User: What chemical problem does a nanobody face at this site on the BLUF domain-containing protein from Alteromonas?

The target sequence is MFRLIYVSDVNQDLLDSDALASLLTKARKNNAELDLTGMLLCDYVNFFQVLEGDEQQVRKLFDVIKRDQRHTNVVIVAEESCSDRLFGQWRMGFSSLENVDKQDLSRLNAEEAKALAATYANFHEKS

The starting nanobody is QVQLQESGGGLVQAGGSLRLSCAASGITISNSLMAWYRQTPGKQRERIAIIYGNGRTSYVDSVKGRFTISRDDAKNTMYLQMNSLIPEDTAVYYCNLLAISFDTTDKFWGRGTQVTVSS

Predicted starting complex, target first:
Amino acid sequence: MFRLIYVSDVNQDLLDSDALASLLTKARKNNAELDLTGMLLCDYVNFFQVLEGDEQQVRKLFDVIKRDQRHTNVVIVAEESCSDRLFGQWRMGFSSLENVDKQDLSRLNAEEAKALAATYANFHEKS
Amino acid sequence: QVQLQESGGGLVQAGGSLRLSCAASGITISNSLMAWYRQTPGKQRERIAIIYGNGRTSYVDSVKGRFTISRDDAKNTMYLQMNSLIPEDTAVYYCNLLAISFDTTDKFWGRGTQVTVSS
Repeated sequence: MFRLIYVSDVNQDLLDSDALASLLTKARKNNAELDLTGMLLCDYVNFFQVLEGDEQQVRKLFDVIKRDQRHTNVVIVAEESCSDRLFGQWRMGFSSLENVDKQDLSRLNAEEAKALAATYANFHEKS
Repeated sequence: QVQLQESGGGLVQAGGSLRLSCAASGITISNSLMAWYRQTPGKQRERIAIIYGNGRTSYVDSVKGRFTISRDDAKNTMYLQMNSLIPEDTAVYYCNLLAISFDTTDKFWGRGTQVTVSS
């Protein structure tokens, strides 16, 4: 199993309520078809996304994501082989919560990105 | 049922001010993306101001410095303060809300309120 984390710059001119709703609907459908799971954070300056699943499928989907006009400057911040999914209950979780440590998402290193992902996985974990 | 109800529109002289309100029921607005749109006859609906779940705001150039979007979570209401109004601001103003949870999204519109700015 493979996990990829990227950060990107939000294109605020293109990201309105219709665009965000469409993005989430499409991501959830695509992930269901490819047996992927993950999470998307957005503070409306950056996207931070975790994708989990088969490495070939994750990389194929990431190539599509890179070309999406709703963001720019797409940078992989972490890649890892993993035995378990962090977000296995969700096709794509979404949070615009600003208050899990007000971090600058564009400046995260790999260990910080993995820690942030784990924080959100624990926050939404069902008991 | 989720409902958005705009109020505060009306007739005002050029240079005057109005405050529009959008009261939400059936949903809490504190974590929602909300926006004001306006539409004049014969033109496409224009998004003029956004307030994001984190409180950040954005404006189109034509209203920047004159209009202020805000919200009061305790009253479950978003506002648009419109100052230095000009006849070109005459339009129907609409409230928009995108409700986002971890695994769902839903979009809602108000019915609109007329603003008319006379010279």

Advisor: The site spans helix, strand and loop, mixing hydrophobic side chains with polar and charged ones. A binder has to cover the greasy parts while replacing the hydrogen bonds that the polar groups make with water. All structures and changes in binding here are computed, not measured. Numbering runs sequentially along each chain, without an antibody scheme.

User: The starting design has no reliable pose, so its residues have no known partners. What does p.Thr105Ile do in the binder's CDR3?

Advisor: Predicted affinity falls. The mutant cannot be placed confidently either, so contacts offer no explanation.

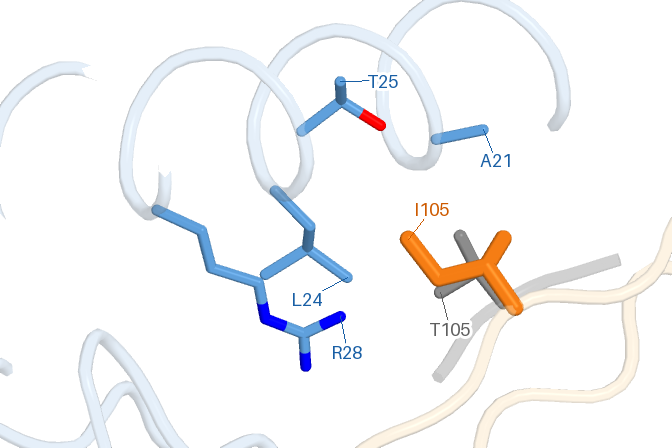
The p.Thr105Ile replacement near target Ala21, Leu24, Thr25 and Arg28, with the old side chain gray, the new one orange and target residues blue. These views use one predicted model apiece and draw its polar contacts as dashes; a bond that most other predictions lack is treated as absent in the text.

User: What about p.Leu33Ala, which shortens a CDR1 side chain?

Advisor: It is expected to reduce affinity. The pose remains uncertain, so no particular contact can be blamed.

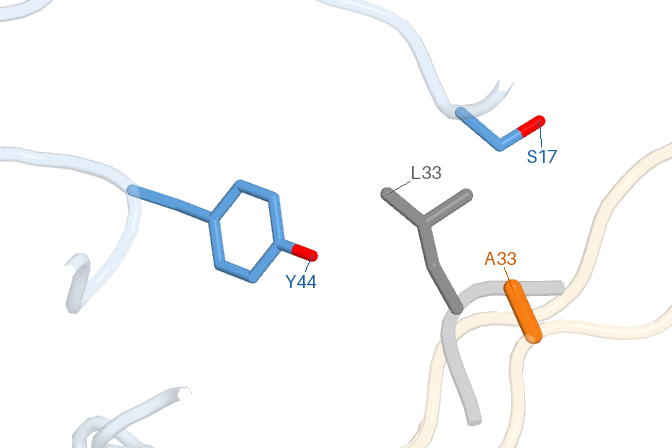
The p.Leu33Ala replacement with target Ser17 and Tyr44.

User: Suppose p.Asn31Leu in CDR1 and p.Arg56Tyr in CDR2 accompany p.Leu98Arg and p.Phe102Leu in CDR3?

Advisor: Predicted affinity falls, still without a dependable pose. The effects of the individual replacements cannot be separated.

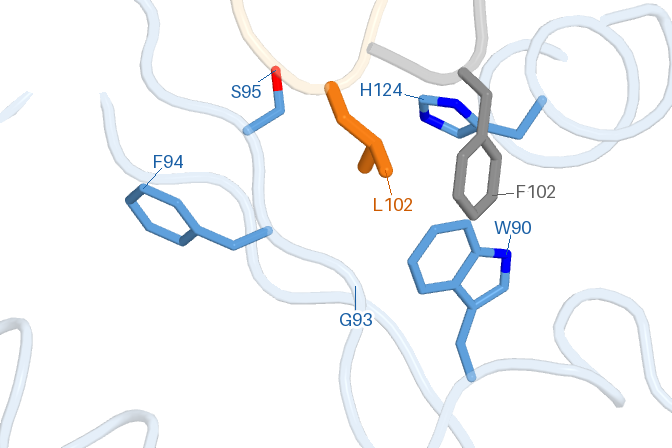
The p.Phe102Leu replacement near target Trp90, Phe94 and His124, with the old binder laid onto the new pose.

User: And p.Tyr52Ser and p.Asn54Asp in CDR2, together with p.Leu98Tyr?

Advisor: This combination is expected to reduce affinity, and its placement is too uncertain to say why.

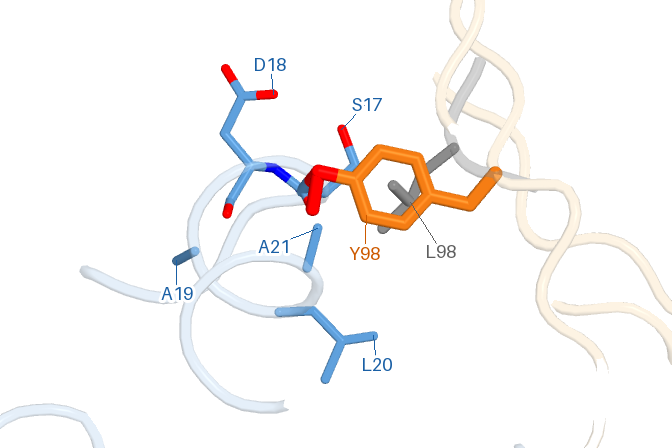
The p.Leu98Tyr replacement with target Ser17, Asp18, Leu20 and Ala21.

User: What happens when p.Gly53Leu adds a side chain in CDR2?

Advisor: Predicted affinity falls, with no trustworthy contacts to interpret. The starting design remains the current lead.

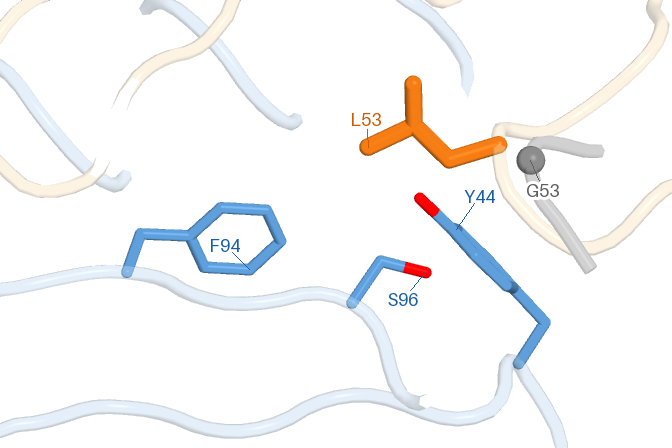
The p.Gly53Leu replacement with target Tyr44, Phe94 and Ser96.

User: How does a mutant spanning all three binding loops fare, with p.Asn31Gly, p.Tyr52Phe, p.Phe102Ala and p.Lys107Leu?

Advisor: Predicted affinity rises and a confident pose appears, making this the current lead. The backbone of binder Gly31 hydrogen-bonds to target Ser96, while binder Phe52 nestles among target Leu15, Cys42, Asp43, Tyr44 and Ser96. In CDR3, Ala102 meets target Trp90, and Leu107 lies against target Ser17 and Asp18. Removing a hydroxyl at 52 and a charge at 107 may make those side chains easier to bury, but no single replacement can take the credit.

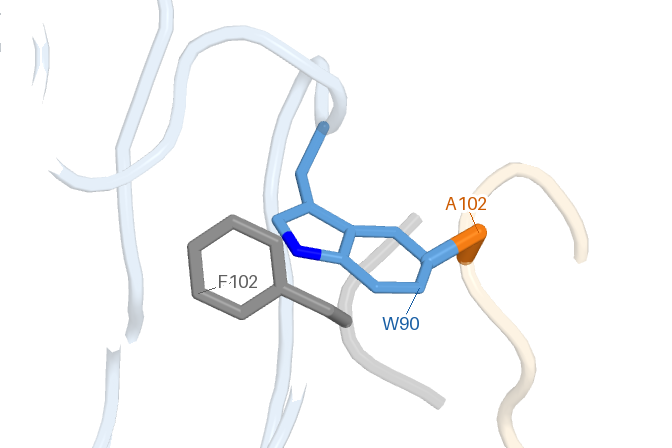
The p.Phe102Ala replacement beside target Trp90, with the old binder laid onto the new pose.

User: In CDR3, Ile100 rests against target Leu24 and Phe94. What does p.Ile100Val do?

Advisor: It is expected to enhance affinity and is carried forward. Valine keeps target Phe94 and exchanges Leu24 for Gly93. Binder Leu98 also reaches target Phe94, and binder Arg56 meets target Val45. Removing one carbon may let the loop settle closer while staying hydrophobic.

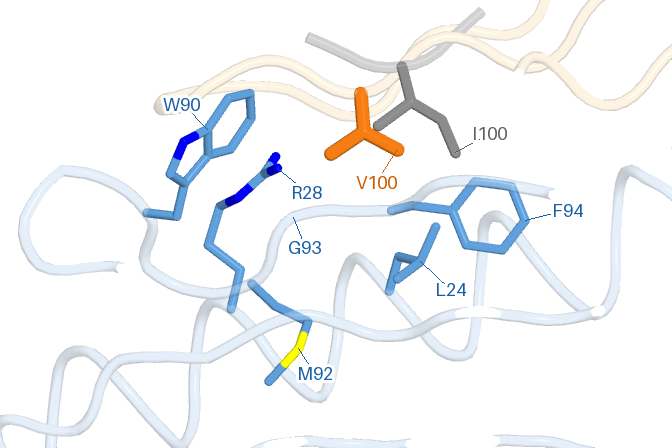
The p.Ile100Val replacement with target Leu24, Gly93, Phe94 and their neighbours.

User: Nearby, binder Leu98 touches target Leu20, Ala21 and Phe94. What about p.Leu98Phe?

Advisor: Predicted affinity falls, so leucine stays. The ring retains those partners and adds target Ser17 and Leu24, so the contacts alone do not explain the loss. A broad, rigid ring may fit this space less comfortably.

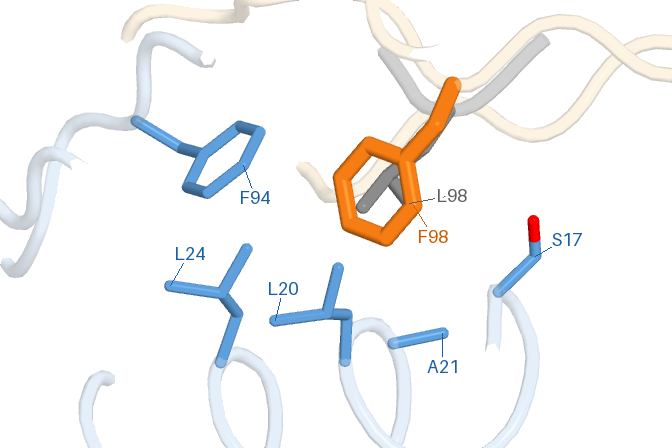
The p.Leu98Phe replacement among target Ser17, Leu20, Ala21, Leu24 and Phe94.

User: The backbone of Ser101 in CDR3 hydrogen-bonds to target Arg28. What follows from p.Ser101Val?

Advisor: Predicted affinity is essentially unchanged, and the current lead stands. Valine has no lasting contact with the target. Binder Thr104 also loses its backbone bond to that arginine, while binder Asp103 gains one. The loop seems able to compensate by offering another part of its backbone.

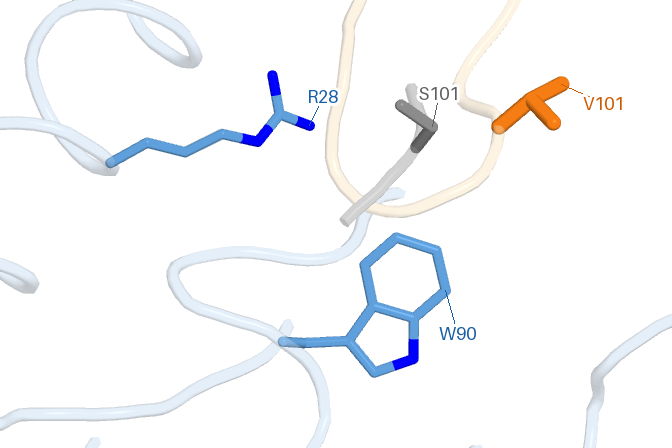
The p.Ser101Val replacement with target Arg28 and Trp90.

User: Binder Ala102 bonds to target Arg28 through its backbone. Binder Thr105 bonds to it too and touches target Ala21 and Leu24, while binder Leu107 covers target Ser17, Asp18 and Ala21. What if p.Ala102Pro, p.Thr105Ser and p.Leu107Glu come together?

Advisor: Predicted affinity falls sharply, the pose becomes unreliable, and the mutant is dropped. Proline restricts the backbone, serine removes a methyl group, and glutamate brings negative charge toward an aspartate. Any of these could contribute.

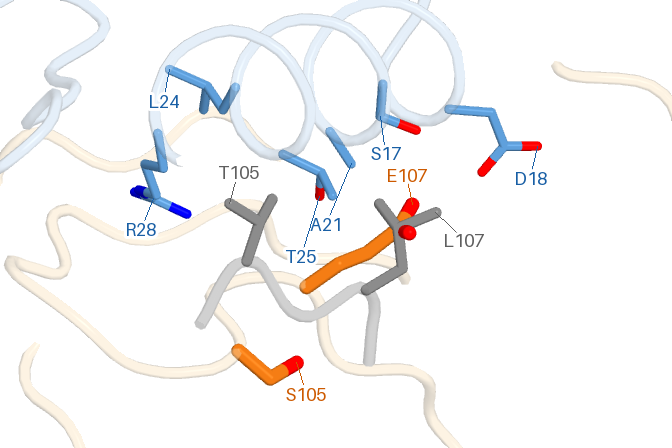
The p.Leu107Glu and p.Thr105Ser replacements near target Asp18, Ala21, Leu24 and Arg28.

User: With Thr105 making those same contacts, what does p.Thr105Ile do in the current lead?

Advisor: Here it is expected to enhance affinity, and it is kept. Isoleucine lies across target Ala21, Leu24, Thr25 and Arg28. The threonine's hydrogen bond goes, as does binder Thr104's backbone bond to target Arg28, while binder Ala102 gains contact with target Trp90. Nonpolar packing along the helix probably outweighs the lost bonds. The same replacement lowered predicted affinity in the starting design, so its value appears to depend on the rest of the interface.

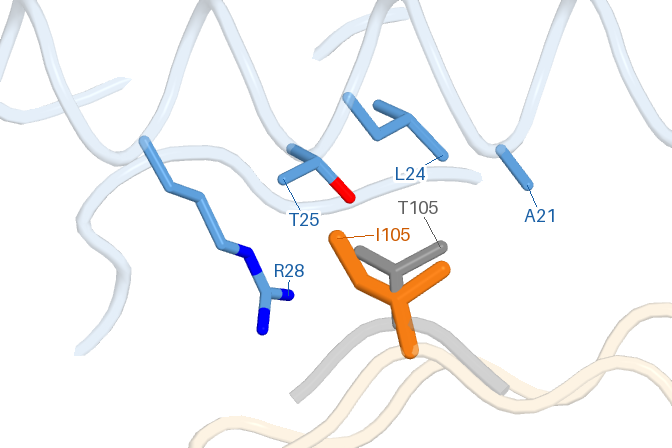
The p.Thr105Ile replacement against target Ala21, Leu24, Thr25 and Arg28.

User: Binder Gly53 now makes backbone hydrogen bonds with target Ser96 and Asn99. How does p.Gly53Leu fare in this setting?

Advisor: Predicted affinity falls, and glycine is retained. Leucine touches target Ser96 and Glu98, but the glycine's bonds disappear. Binder Gly31 and Asn54 also lose backbone bonds to target Ser96, and binder Phe52 leaves target Leu15. The added bulk probably pushes apart backbones that need to lie close.

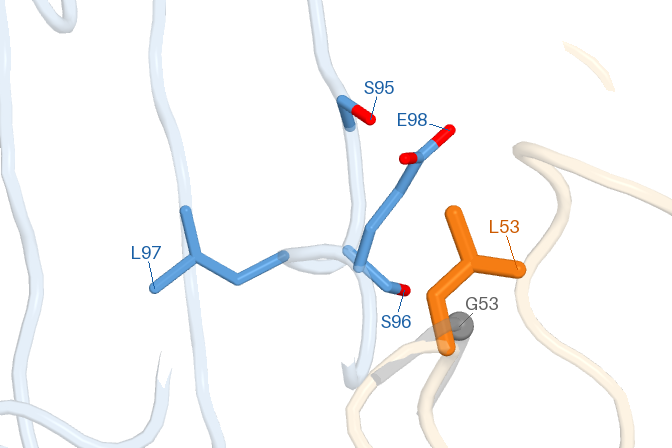
The p.Gly53Leu replacement beside target Ser95, Ser96, Leu97 and Glu98.

User: Thr104 in CDR3 only grazes target Arg28. What does p.Thr104Ser change?

Advisor: Predicted affinity holds about level, so threonine stays. Serine is just as peripheral, suggesting that the methyl group contributes little. Contact between binder Arg47 and target Asp16 disappears without evident cost.

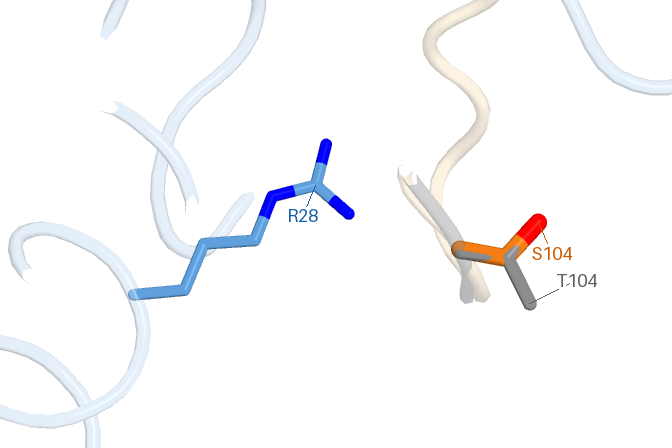
The p.Thr104Ser replacement beside target Arg28.

User: In CDR2, Gly55 brushes target Asn99, and Arg56 has only glancing contact with target Asp43 and Val45. What about p.Gly55His and p.Arg56Asn, plus p.Ser101Thr at the backbone bond to target Arg28?

Advisor: Together they are expected to enhance affinity, and this mutant becomes the current lead. Binder His55 rests on target Asn99, binder Asn56 hydrogen-bonds to the backbone of target Asp43, and binder Thr101 preserves the bond to target Arg28. Binder Arg47 loses contact with target Asp16. Firmer CDR2 contacts plausibly explain the gain, although none of the replacements is tested alone.

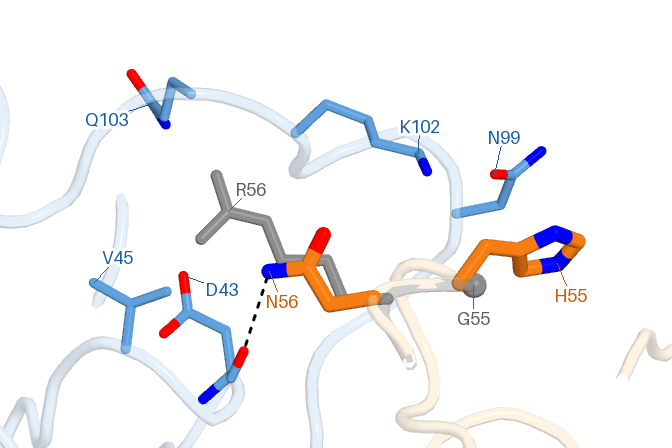
The p.Arg56Asn and p.Gly55His replacements near target Asp43, Val45 and Asn99.

User: Binder Leu107 still covers target Ser17, Asp18 and Ala21. How does p.Leu107Asn compare?

Advisor: Predicted affinity falls, so it is not adopted. Asparagine hydrogen-bonds to target Ser17 and Asp18, and binder Tyr37 gains a bond to that serine, but contact with target Ala21 is lost. The new bonds may merely replace bonds to water, leaving the lost hydrophobic cover unpaid for.

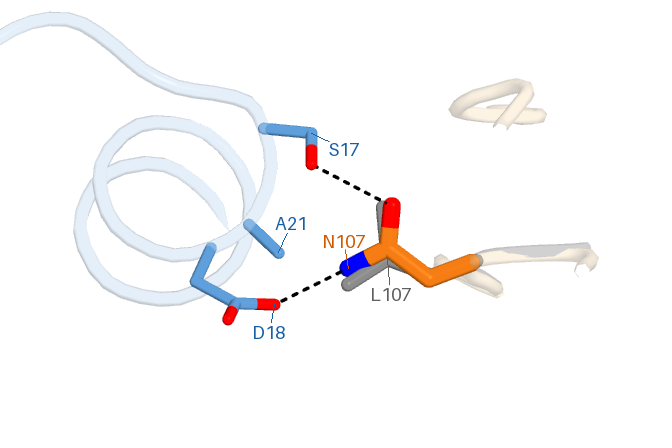
The p.Leu107Asn replacement with target Ser17, Asp18 and Ala21.

User: And p.Leu107Glu alone, from the same leucine?

Advisor: It is expected to reduce affinity, and leucine remains. Glutamate touches target Ser17 and Asp18 and bonds to the aspartate's backbone, but brings the negative charges close together. Like asparagine, it loses target Ala21. Lost nonpolar packing is the likely shared cause, with repulsion a possible extra cost here.

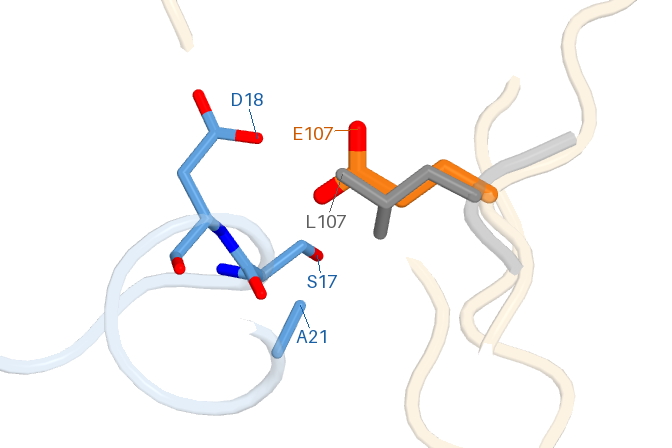
The p.Leu107Glu replacement with target Ser17, Asp18 and Ala21.

User: Binder Asn54 touches target Leu97 and has hydrogen bonds involving backbone atoms with target Ser96, Leu97, Asp101 and Lys102. Binder Ile105 and Leu107 lie along the target helix. What happens with p.Asn54Lys, p.Ile105Ser and p.Leu107Glu?

Advisor: Predicted affinity falls steeply, and no credible pose survives, so the current lead stands. Glutamate at 107 is already unfavorable alone. Serine probably gives up more helix packing, and lysine may disturb the CDR2 hydrogen bonds, but their shares are unknown.

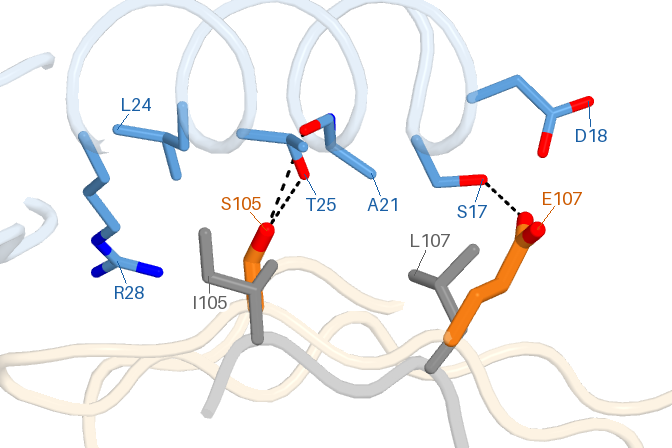
The p.Ile105Ser and p.Leu107Glu replacements near target Asp18, Ala21, Leu24 and Arg28.

User: Which design comes out best overall?

Advisor: It is the one carrying p.Asn31Gly, p.Tyr52Phe, p.Gly55His, p.Arg56Asn, p.Ile100Val, p.Ser101Thr, p.Phe102Ala, p.Thr105Ile and p.Lys107Leu. Its predicted affinity is far above that of the start, and its interface is modelled with confidence.

Its sequence is QVQLQESGGGLVQAGGSLRLSCAASGITISGSLMAWYRQTPGKQRERIAIIFGNHNTSYVDSVKGRFTISRDDAKNTMYLQMNSLIPEDTAVYYCNLLAVTADTIDLFWGRGTQVTVSS

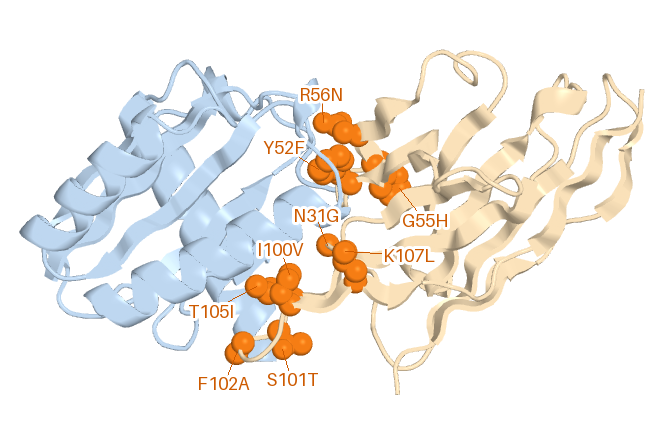
The final complex, with the target pale blue, the binder pale orange and side chains that differ from the start as orange spheres.

User: What does this target want from a binder?

Advisor: The predictions favor aliphatic side chains in CDR3 against the target helix and neighbouring Phe94. Binder Leu98 and Val100 cover that ring, while binder Ile105 and Leu107 span the helix from target Ser17 to Arg28. The binder backbone at 101 and 102 engages that arginine, with some tolerance for different side chains at 101 and 104.

They also favor close backbone pairing with the target loop around Ser96, through binder Gly31, Gly53 and Asn54. Beside these, binder Phe52 supplies an aromatic surface near target Leu15 and Tyr44, and binder His55 and Asn56 meet target Asn99 and Asp43. Of these choices, only glycine at 53 is supported by a single replacement.

The predictions argue against bulk at binder position 53, an aromatic ring at 98, and asparagine or glutamate at 107. They also disfavor the combinations that make both 105 and 107 polar. Along this helix, well-fitted hydrophobic packing is expected to serve affinity better than extra hydrogen bonds.